Client: The target is a thioredoxin-dependent peroxiredoxin from Nitrososphaerota: MEVGDICPDFSLPSTRGEFRLGTRLGKNRYIILYFYPKDNTPGCTSEACSFRDNMGVLTRCGAEVYGISTDDIKSHEKFAQKYNLTFPLLSDKNGEISRLFDAYNSLFKTAKRKTFIISPEGRIVKIIDGVKPDEHVKLAIEFLEREVQRST

The starting minibinder is: GSEYMRKFIEEFDKLVEKNPKYGKLFHEFLAKNRPDFDTDMIDFDDEEDQKKLYEALVDFYEKNEEKLKKLQ

A model of the two together, with the target as the first chain:
Amino acid sequence: MEVGDICPDFSLPSTRGEFRLGTRLGKNRYIILYFYPKDNTPGCTSEACSFRDNMGVLTRCGAEVYGISTDDIKSHEKFAQKYNLTFPLLSDKNGEISRLFDAYNSLFKTAKRKTFIISPEGRIVKIIDGVKPDEHVKLAIEFLEREVQRST
Amino acid sequence: GSEYMRKFIEEFDKLVEKNPKYGKLFHEFLAKNRPDFDTDMIDFDDEEDQKKLYEALVDFYEKNEEKLKKLQ
Repeated sequence: MEVGDICPDFSLPSTRGEFRLGTRLGKNRYIILYFYPKDNTPGCTSEACSFRDNMGVLTRCGAEVYGISTDDIKSHEKFAQKYNLTFPLLSDKNGEISRLFDAYNSLFKTAKRKTFIISPEGRIVKIIDGVKPDEHVKLAIEFLEREVQRST
Repeated sequence: GSEYMRKFIEEFDKLVEKNPKYGKLFHEFLAKNRPDFDTDMIDFDDEEDQKKLYEALVDFYEKNEEKLKKLQ
């Protein structure tokens, strides 16, 4: 999976019902799809809270945020409730979508920390990998702000 | 964490992907030799977790050299 690729369509259960990527595309919306290892770990909690705290700026840039891990929906619901997360969490229990995005760890059967930004046209325009949890949100905002400036 | 530790962990994960028995043996090793290692709370981007996992993997390779050779 590389920048410029057409993002494959997929469906997963979420904290807000069934998610289908294809239904979210278009109308100048960017999709932030961030894979993370595990609900309630310190790094994953910090990352989720950082997305929550920055939803205002992300929404103004035209972005929707979705978190993905291999945890089940019950875990996601508790995690989202505990930390007042304002975006859906997707459950990839079998790791099929995580593998598709090159974001699967076979040893622990968890997702790797990796963030994809998908354009309104359905192309991958940014991949964030190999950085600290809080850098994912910062880099996503920086990229999207540059995109907005370029459009004006 | 260091890029070296991350790469070592990633190479082992590739082995597990190809042959799940690598993963099974390592999880059995952890349960026996590192019972305080919380596999449910591992975050590979946390430097301390990376170091703990790296050290556990090195120890695993050293103590299971013959078993691992038979899998290759």

Consultant: All structures and outcomes here are computed predictions, untested by experiment.

Client: Evaluate the effect of the binder changes Glu17→Asp, Phe44→Ala and Asp45→Asn on affinity.

Consultant: Predicted affinity decreases, so the starting design remains the incumbent. In helix 1, Asp17 gains a salt bridge to target Arg99 and a hydrogen bond to target Ser106. In the binder's loop, however, Ala44 gives up the ring's packing against target Asn105 and Phe108, and neutral Asn45 trades a salt bridge with target Arg113 for packing and a backbone hydrogen bond. The loop's losses probably outweigh the gain.

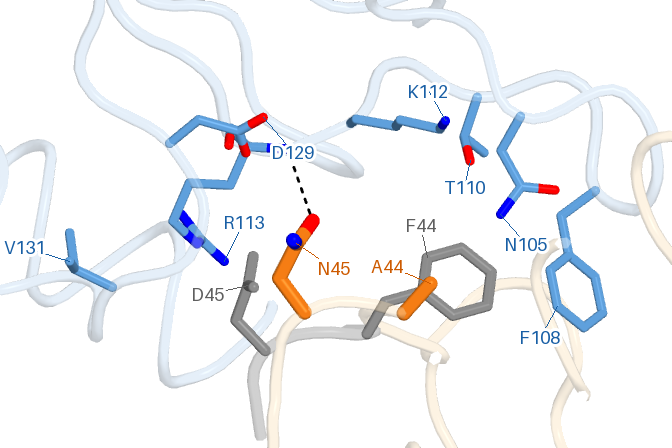
Asp45→Asn and Phe44→Ala, with old side chains gray, new ones orange, and target residues including Asn105, Phe108 and Arg113 blue. Dashes in these pictures mark polar contacts in a single prediction; some don't hold up in repeat predictions, and the text doesn't count them.

Client: How would Glu17→Thr, Asp43→Glu and Leu53→Met change the interaction?

Consultant: They are predicted to weaken it greatly. Thr17 hydrogen-bonds to target Ser106. Glu43, in the loop, keeps the salt bridge to target Arg113 and reaches target Thr41, Gly43 and Cys44. Met53, in helix 3, touches target Leu107 as well as Phe108, and binder Asp40 pairs with target Lys38. These added contacts don't explain the decline.

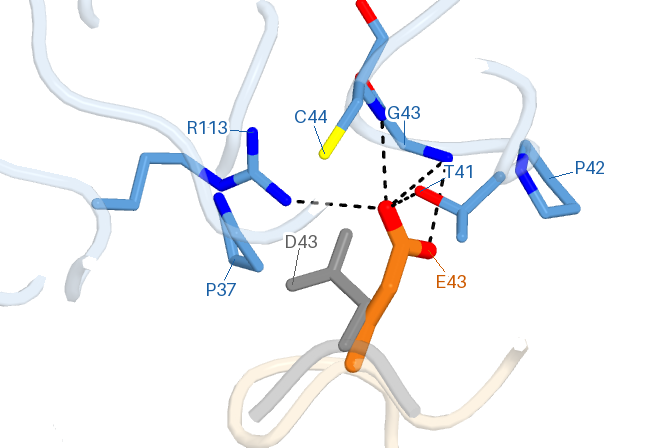
Asp43→Glu with target Thr41, Gly43, Cys44 and Arg113.

Client: After Arg6→Ala, Phe26→Tyr and Asp45→Ser, does binding go down?

Consultant: Yes, predicted binding falls sharply. Ala6 loses only a glancing contact from helix 1 to target Asp129 and Gly130. Tyr26, in helix 2, still rests against target Leu107, while Ser45 reduces the salt bridge with target Arg113 to a hydrogen bond. The lost charge pair, or a hydroxyl added to a nonpolar contact, could be responsible.

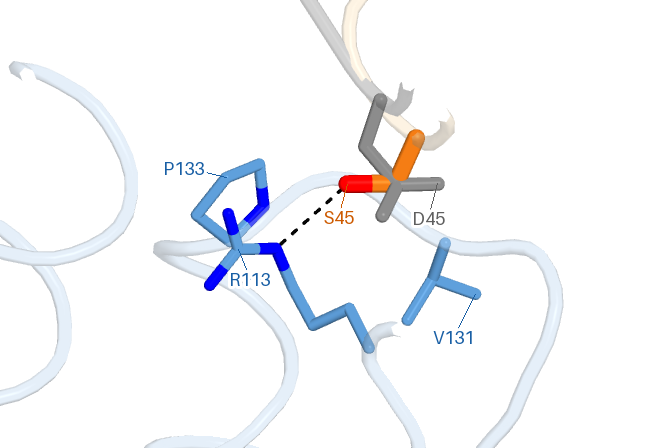
Asp45→Ser with target Arg113, Val131 and Pro133.

Client: Explain whether the variant with Glu11→Asp, Asp40→Glu and Glu47→Asp gains or loses affinity against the incumbent.

Consultant: It gains predicted affinity and becomes the incumbent. Asp47, in helix 3, forms a salt bridge with target Lys132 where glutamate has no lasting contact, and binder Asp45 now packs against target Pro133. Position 11 in helix 1 stays off the target, and Glu40 in the loop only grazes target Lys38. The new charge pair is a plausible cause, though no change is isolated.

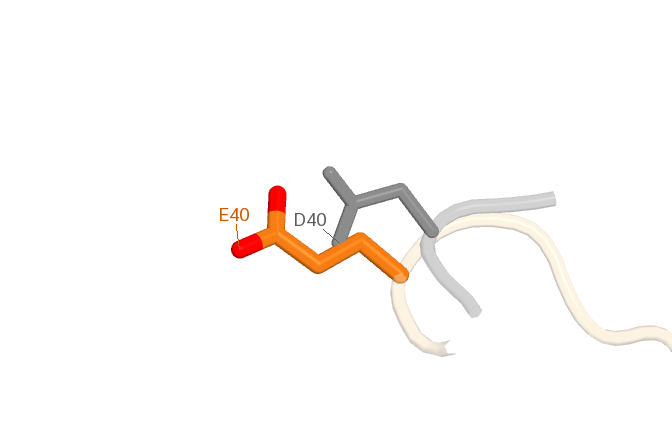
Asp40→Glu, with no target residue near enough to draw.

Client: Do His27→Ser, Thr39→Tyr and Leu53→Pro improve binding, or are they a liability?

Consultant: They are a severe predicted liability, leaving no reliable model of the complex. In the incumbent, His27 in helix 2, Thr39 in the loop and Leu53 all pack around target Phe108, and His27 hydrogen-bonds to the backbone of target Leu107. Serine may be too short, tyrosine may crowd the site, and proline probably disrupts helix 3.

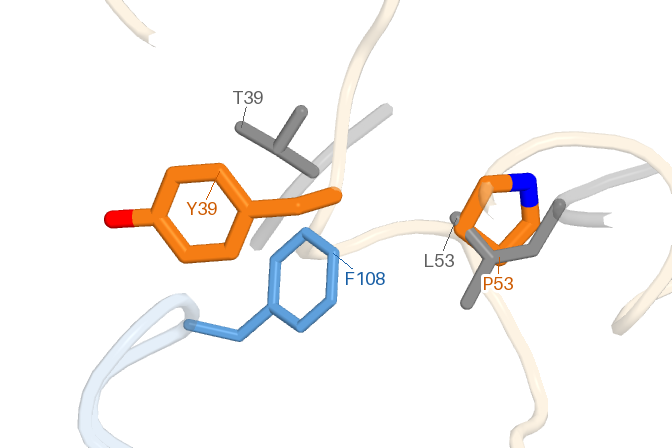
Thr39→Tyr and Leu53→Pro with target Phe108.

Client: Evaluate the effect of Glu17→Pro, Phe26→Ala and Asp45→Gln.

Consultant: Computed affinity decreases steeply, and the binder's placement becomes uncertain. Glu17 only brushes target Ser106, but proline there could distort helix 1. Alanine removes the ring that covers target Leu107, and glutamine lacks the charge that pairs with target Arg113.

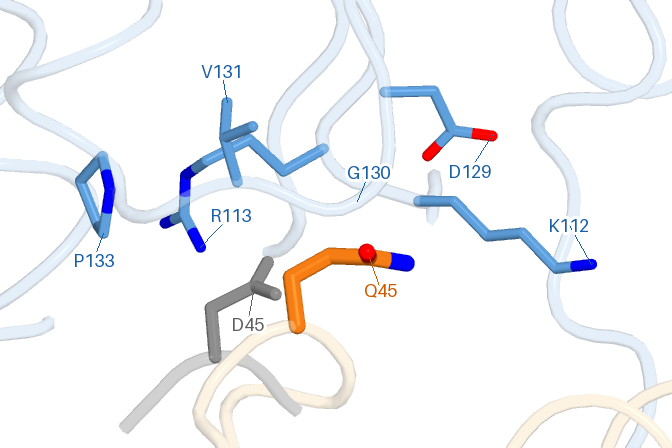
Asp45→Gln with target Arg113, Val131 and Pro133.

Client: How would Asp13→Ser, Glu17→Asp and Phe44→Tyr change the interaction?

Consultant: They would weaken it considerably, according to the predictions. Asp13, in helix 1, hydrogen-bonds to target Asn105 and to the backbone of target Ser106 and Leu107; serine keeps only the Asn105 bond. Tyr44 loses the packing against target Phe108, and binder Asp45 slips off target Pro133. Asp17 again pairs with target Arg99, apparently without making up for these losses.

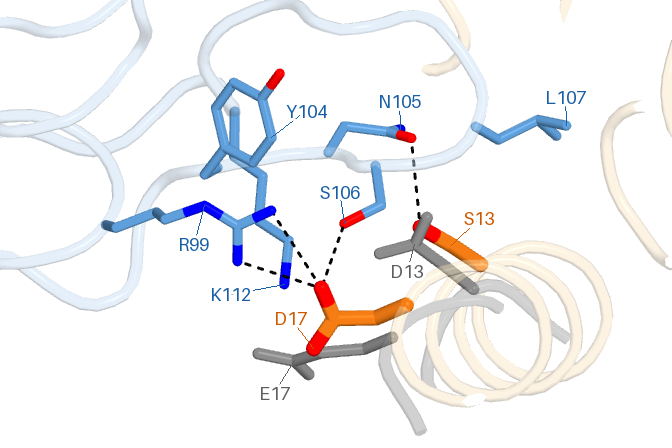
Asp13→Ser and Glu17→Asp with target Arg99, Asn105, Ser106 and Leu107.

Client: With Asp13→Glu, Val16→Ala, Glu17→Asn and Met41→Tyr, does binding drop?

Consultant: Yes, it is expected to drop a long way, and no dependable bound structure emerges. Glutamate keeps Asp13's charge but may be too long for its hydrogen bonds to the target backbone. Alanine trims the helix 1 side chain that meets target Ser106 and Leu107, while tyrosine replaces a flexible loop methionine lying against target Thr41. Their effects can't be separated from each other or from Asn17's.

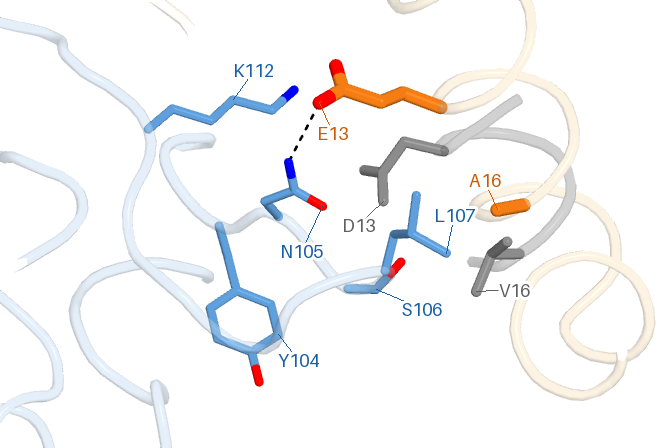
Asp13→Glu and Val16→Ala with target Asn105, Ser106 and Leu107.

Client: Explain whether Glu10→Asp, Glu17→Asp, Lys52→Ala and Glu62→Lys bring a gain or loss of affinity.

Consultant: This variant gains modelled affinity and takes over as the incumbent. Where Glu17 skims target Ser106, the shorter Asp17 packs against it, hydrogen-bonds to it and forms a salt bridge with target Arg99. Asp10, in helix 1, just reaches target Lys112, positions 52 and 62 in helix 3 stay clear, and binder Asp45 loses its contact with target Pro133. Asp17 seems the likeliest contributor, with its benefit perhaps masked in earlier variants by the accompanying changes.

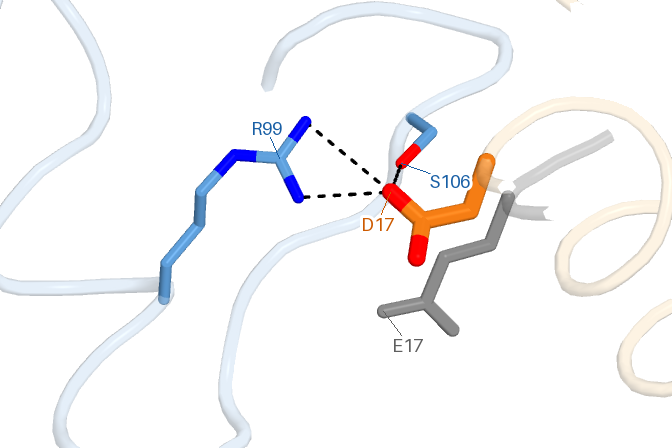
Glu17→Asp with target Arg99 and Ser106.

Client: Are Asn33→Glu, Phe44→Leu and Leu53→Ile an improvement or a liability?

Consultant: They improve predicted binding, and all three pass into the new incumbent. Leu44 keeps the contact with target Phe108 but lets go of target Asn105, which also loses its hydrogen bond to binder Asp13. Ile53 meets the same ring as leucine does, and position 33 in helix 2 has no lasting contact. The aliphatic pair may fit that ring better, but the contacts alone don't account for the gain.

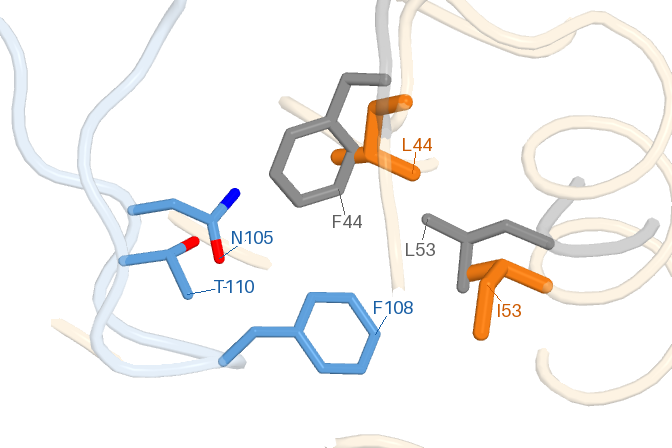
Phe44→Leu and Leu53→Ile with target Asn105, Phe108 and Thr110.

Client: Evaluate the effect of Ser2→Leu, Leu15→Lys and Tyr22→Phe.

Consultant: There is no discernible effect on predicted affinity, so the incumbent stays. These positions in helices 1 and 2 make no sustained contact with the target before or after, which probably explains their tolerance.

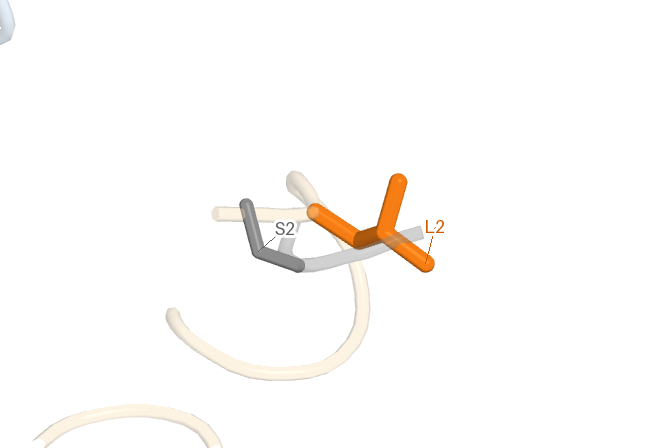
Ser2→Leu, with no target residue close enough to show.

Client: How would Val16→Leu, Phe26→Glu, Met41→Leu and Leu44→Phe alter the interaction?

Consultant: They are expected to weaken it drastically, with no trustworthy placement on the target. Glu26 is a natural suspect, since it puts a charge where a ring packs against nonpolar target Leu107. But the other changes also reshape contacts: Val16 meets that same leucine, Met41 lies along target Lys38, Asn40 and Thr41, and Leu44 touches target Phe108.

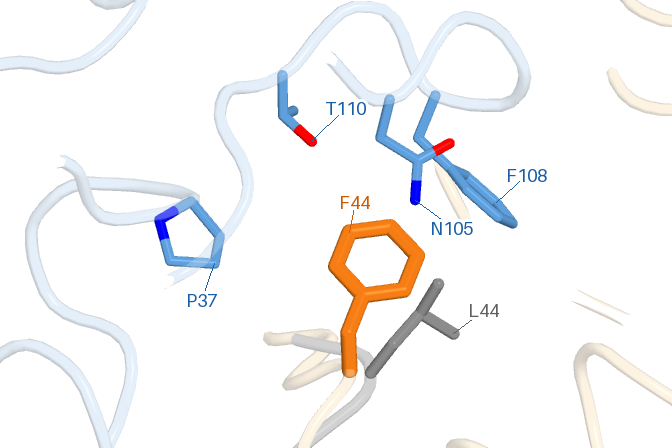
Leu44→Phe with target Pro37, Asn105, Phe108 and Thr110.

Client: After Phe12→Leu, Asp43→Asn and Ile53→Lys, does binding go down?

Consultant: Yes, computed binding goes far down, and the complex is too uncertain to read new contacts from. Leucine shrinks the helix 1 side chain against target Leu107, asparagine removes a charge facing target Arg113, and lysine brings a charge into the nonpolar packing around target Phe108. Any of these could be costly.

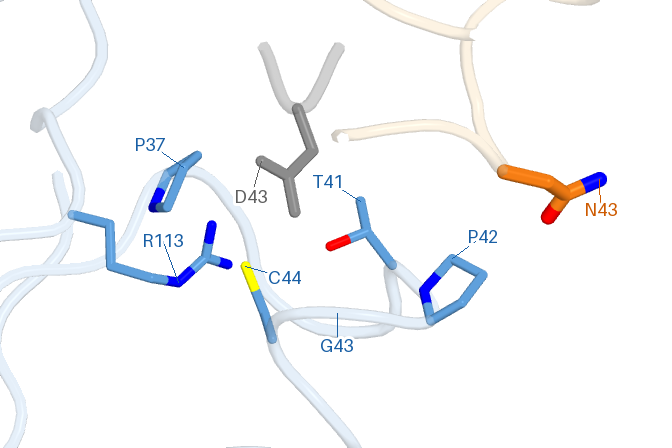
Asp43→Asn, laid onto the incumbent's pose, with target Thr41, Gly43, Cys44 and Arg113.

Client: Explain whether the variant with Asp13→Thr, Phe26→Leu and Met41→Ile gains or loses affinity.

Consultant: It loses a great deal of predicted affinity. Thr13 lacks aspartate's hydrogen bonds to the backbone of target Ser106 and Leu107, and Ile41 retains only a faint touch on target Thr41. Leu26 still meets target Leu107. Elsewhere, binder Asp17 parts from target Arg99 and binder His27 from target Phe108, suggesting a wider loosening of the interface.

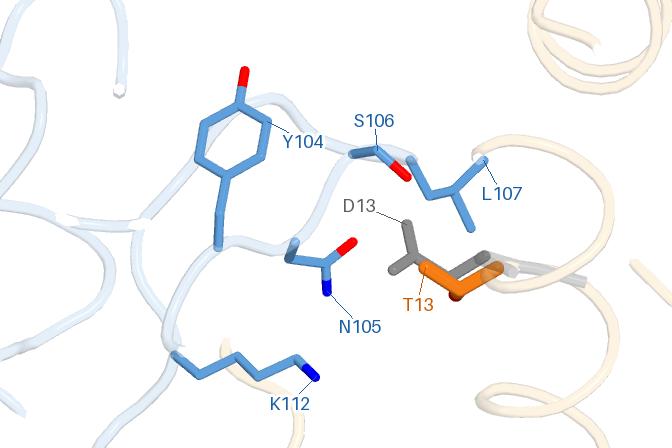
Asp13→Thr with target Asn105, Ser106 and Leu107.

Client: Do Asp13→Trp, Asp17→Ser and Leu44→Ile help binding, or are they a liability?

Consultant: They are a major liability in the predictions, which settle on no convincing complex. Tryptophan is probably too bulky for Asp13's place against the target backbone, and serine cannot form Asp17's salt bridge with target Arg99. What isoleucine does beside target Phe108 remains unclear.

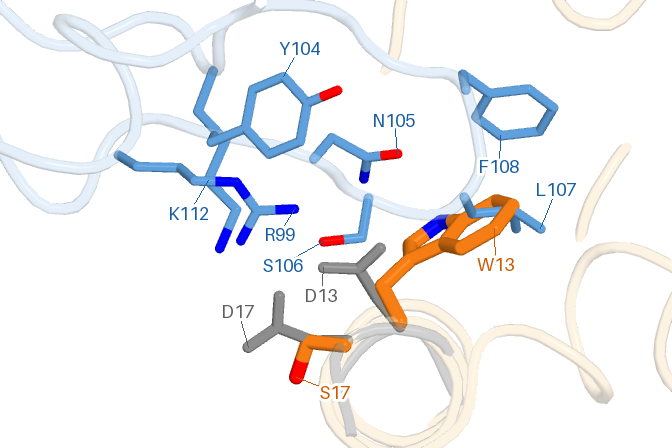
Asp13→Trp and Asp17→Ser, laid onto the incumbent's pose, with target Arg99, Asn105, Ser106 and Leu107.

Client: Evaluate the effect of Phe26→Val, Ile42→Met and Asp45→Val.

Consultant: Modelled affinity decreases heavily, and the bound arrangement is unresolved. Val26 may fall short of target Leu107, Met42 alters a loop side chain that packs against target Phe108, and Val45 offers no charge to target Arg113.

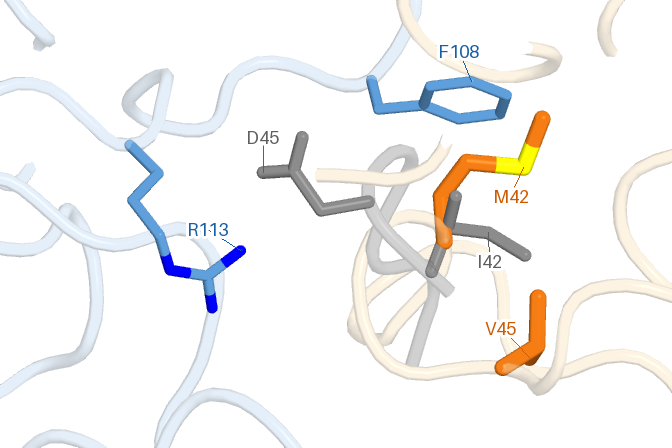
Asp45→Val and Ile42→Met, laid onto the incumbent's pose, with target Phe108 and Arg113.

Client: Which design comes out best overall?

Consultant: The incumbent, with this sequence: GSEYMRKFIDDFDKLVDKNPKYGKLFHEFLAKERPDFDTEMIDLDDDEDQKAIYEALVDFYKKNEEKLKKLQ

It carries Glu10→Asp, Glu11→Asp, Glu17→Asp, Asn33→Glu, Asp40→Glu, Phe44→Leu, Glu47→Asp, Lys52→Ala, Leu53→Ile and Glu62→Lys. It is predicted to bind far better than the starting design, and its interface is modelled with confidence.

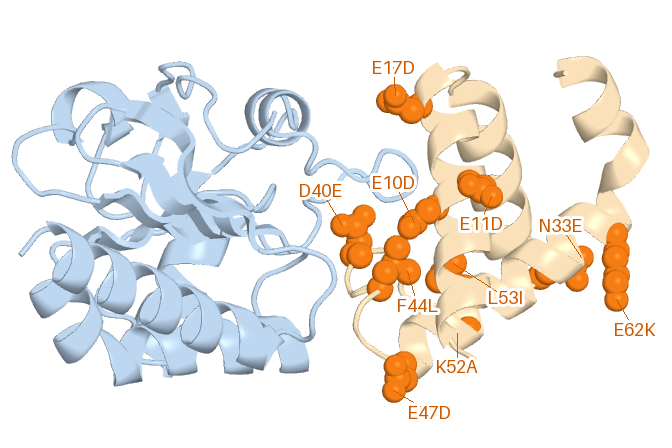
The whole final complex, with the target pale blue, the binder pale orange and side chains that differ from the start as orange spheres.

Client: What does this target want from a binder?

Consultant: The predictions favor a largely nonpolar enclosure for target Leu107 and Phe108. Binder Phe12, Val16 and Phe26 cover the leucine, while His27, Thr39, Ile42, Leu44 and Ile53 surround the ring. Binder Asp13 supplies a short carboxylate for the adjoining target backbone, and Met41 lies along target Lys38, Asn40 and Thr41.

Around that core, they favor acidic side chains facing the target's basic ones: binder Asp17 with target Arg99, Asp43 and Asp45 with target Arg113, Asp47 with target Lys132 and, in the final model, Glu40 with target Lys38.

Because the changes come in groups, the cautions are inferences. Every variant that replaces binder Asp13, Phe26, Met41, Asp43 or Asp45 fares worse, even with a similar residue. The predictions also argue against prolines in the interface helices and charged side chains at binder positions 26 and 53.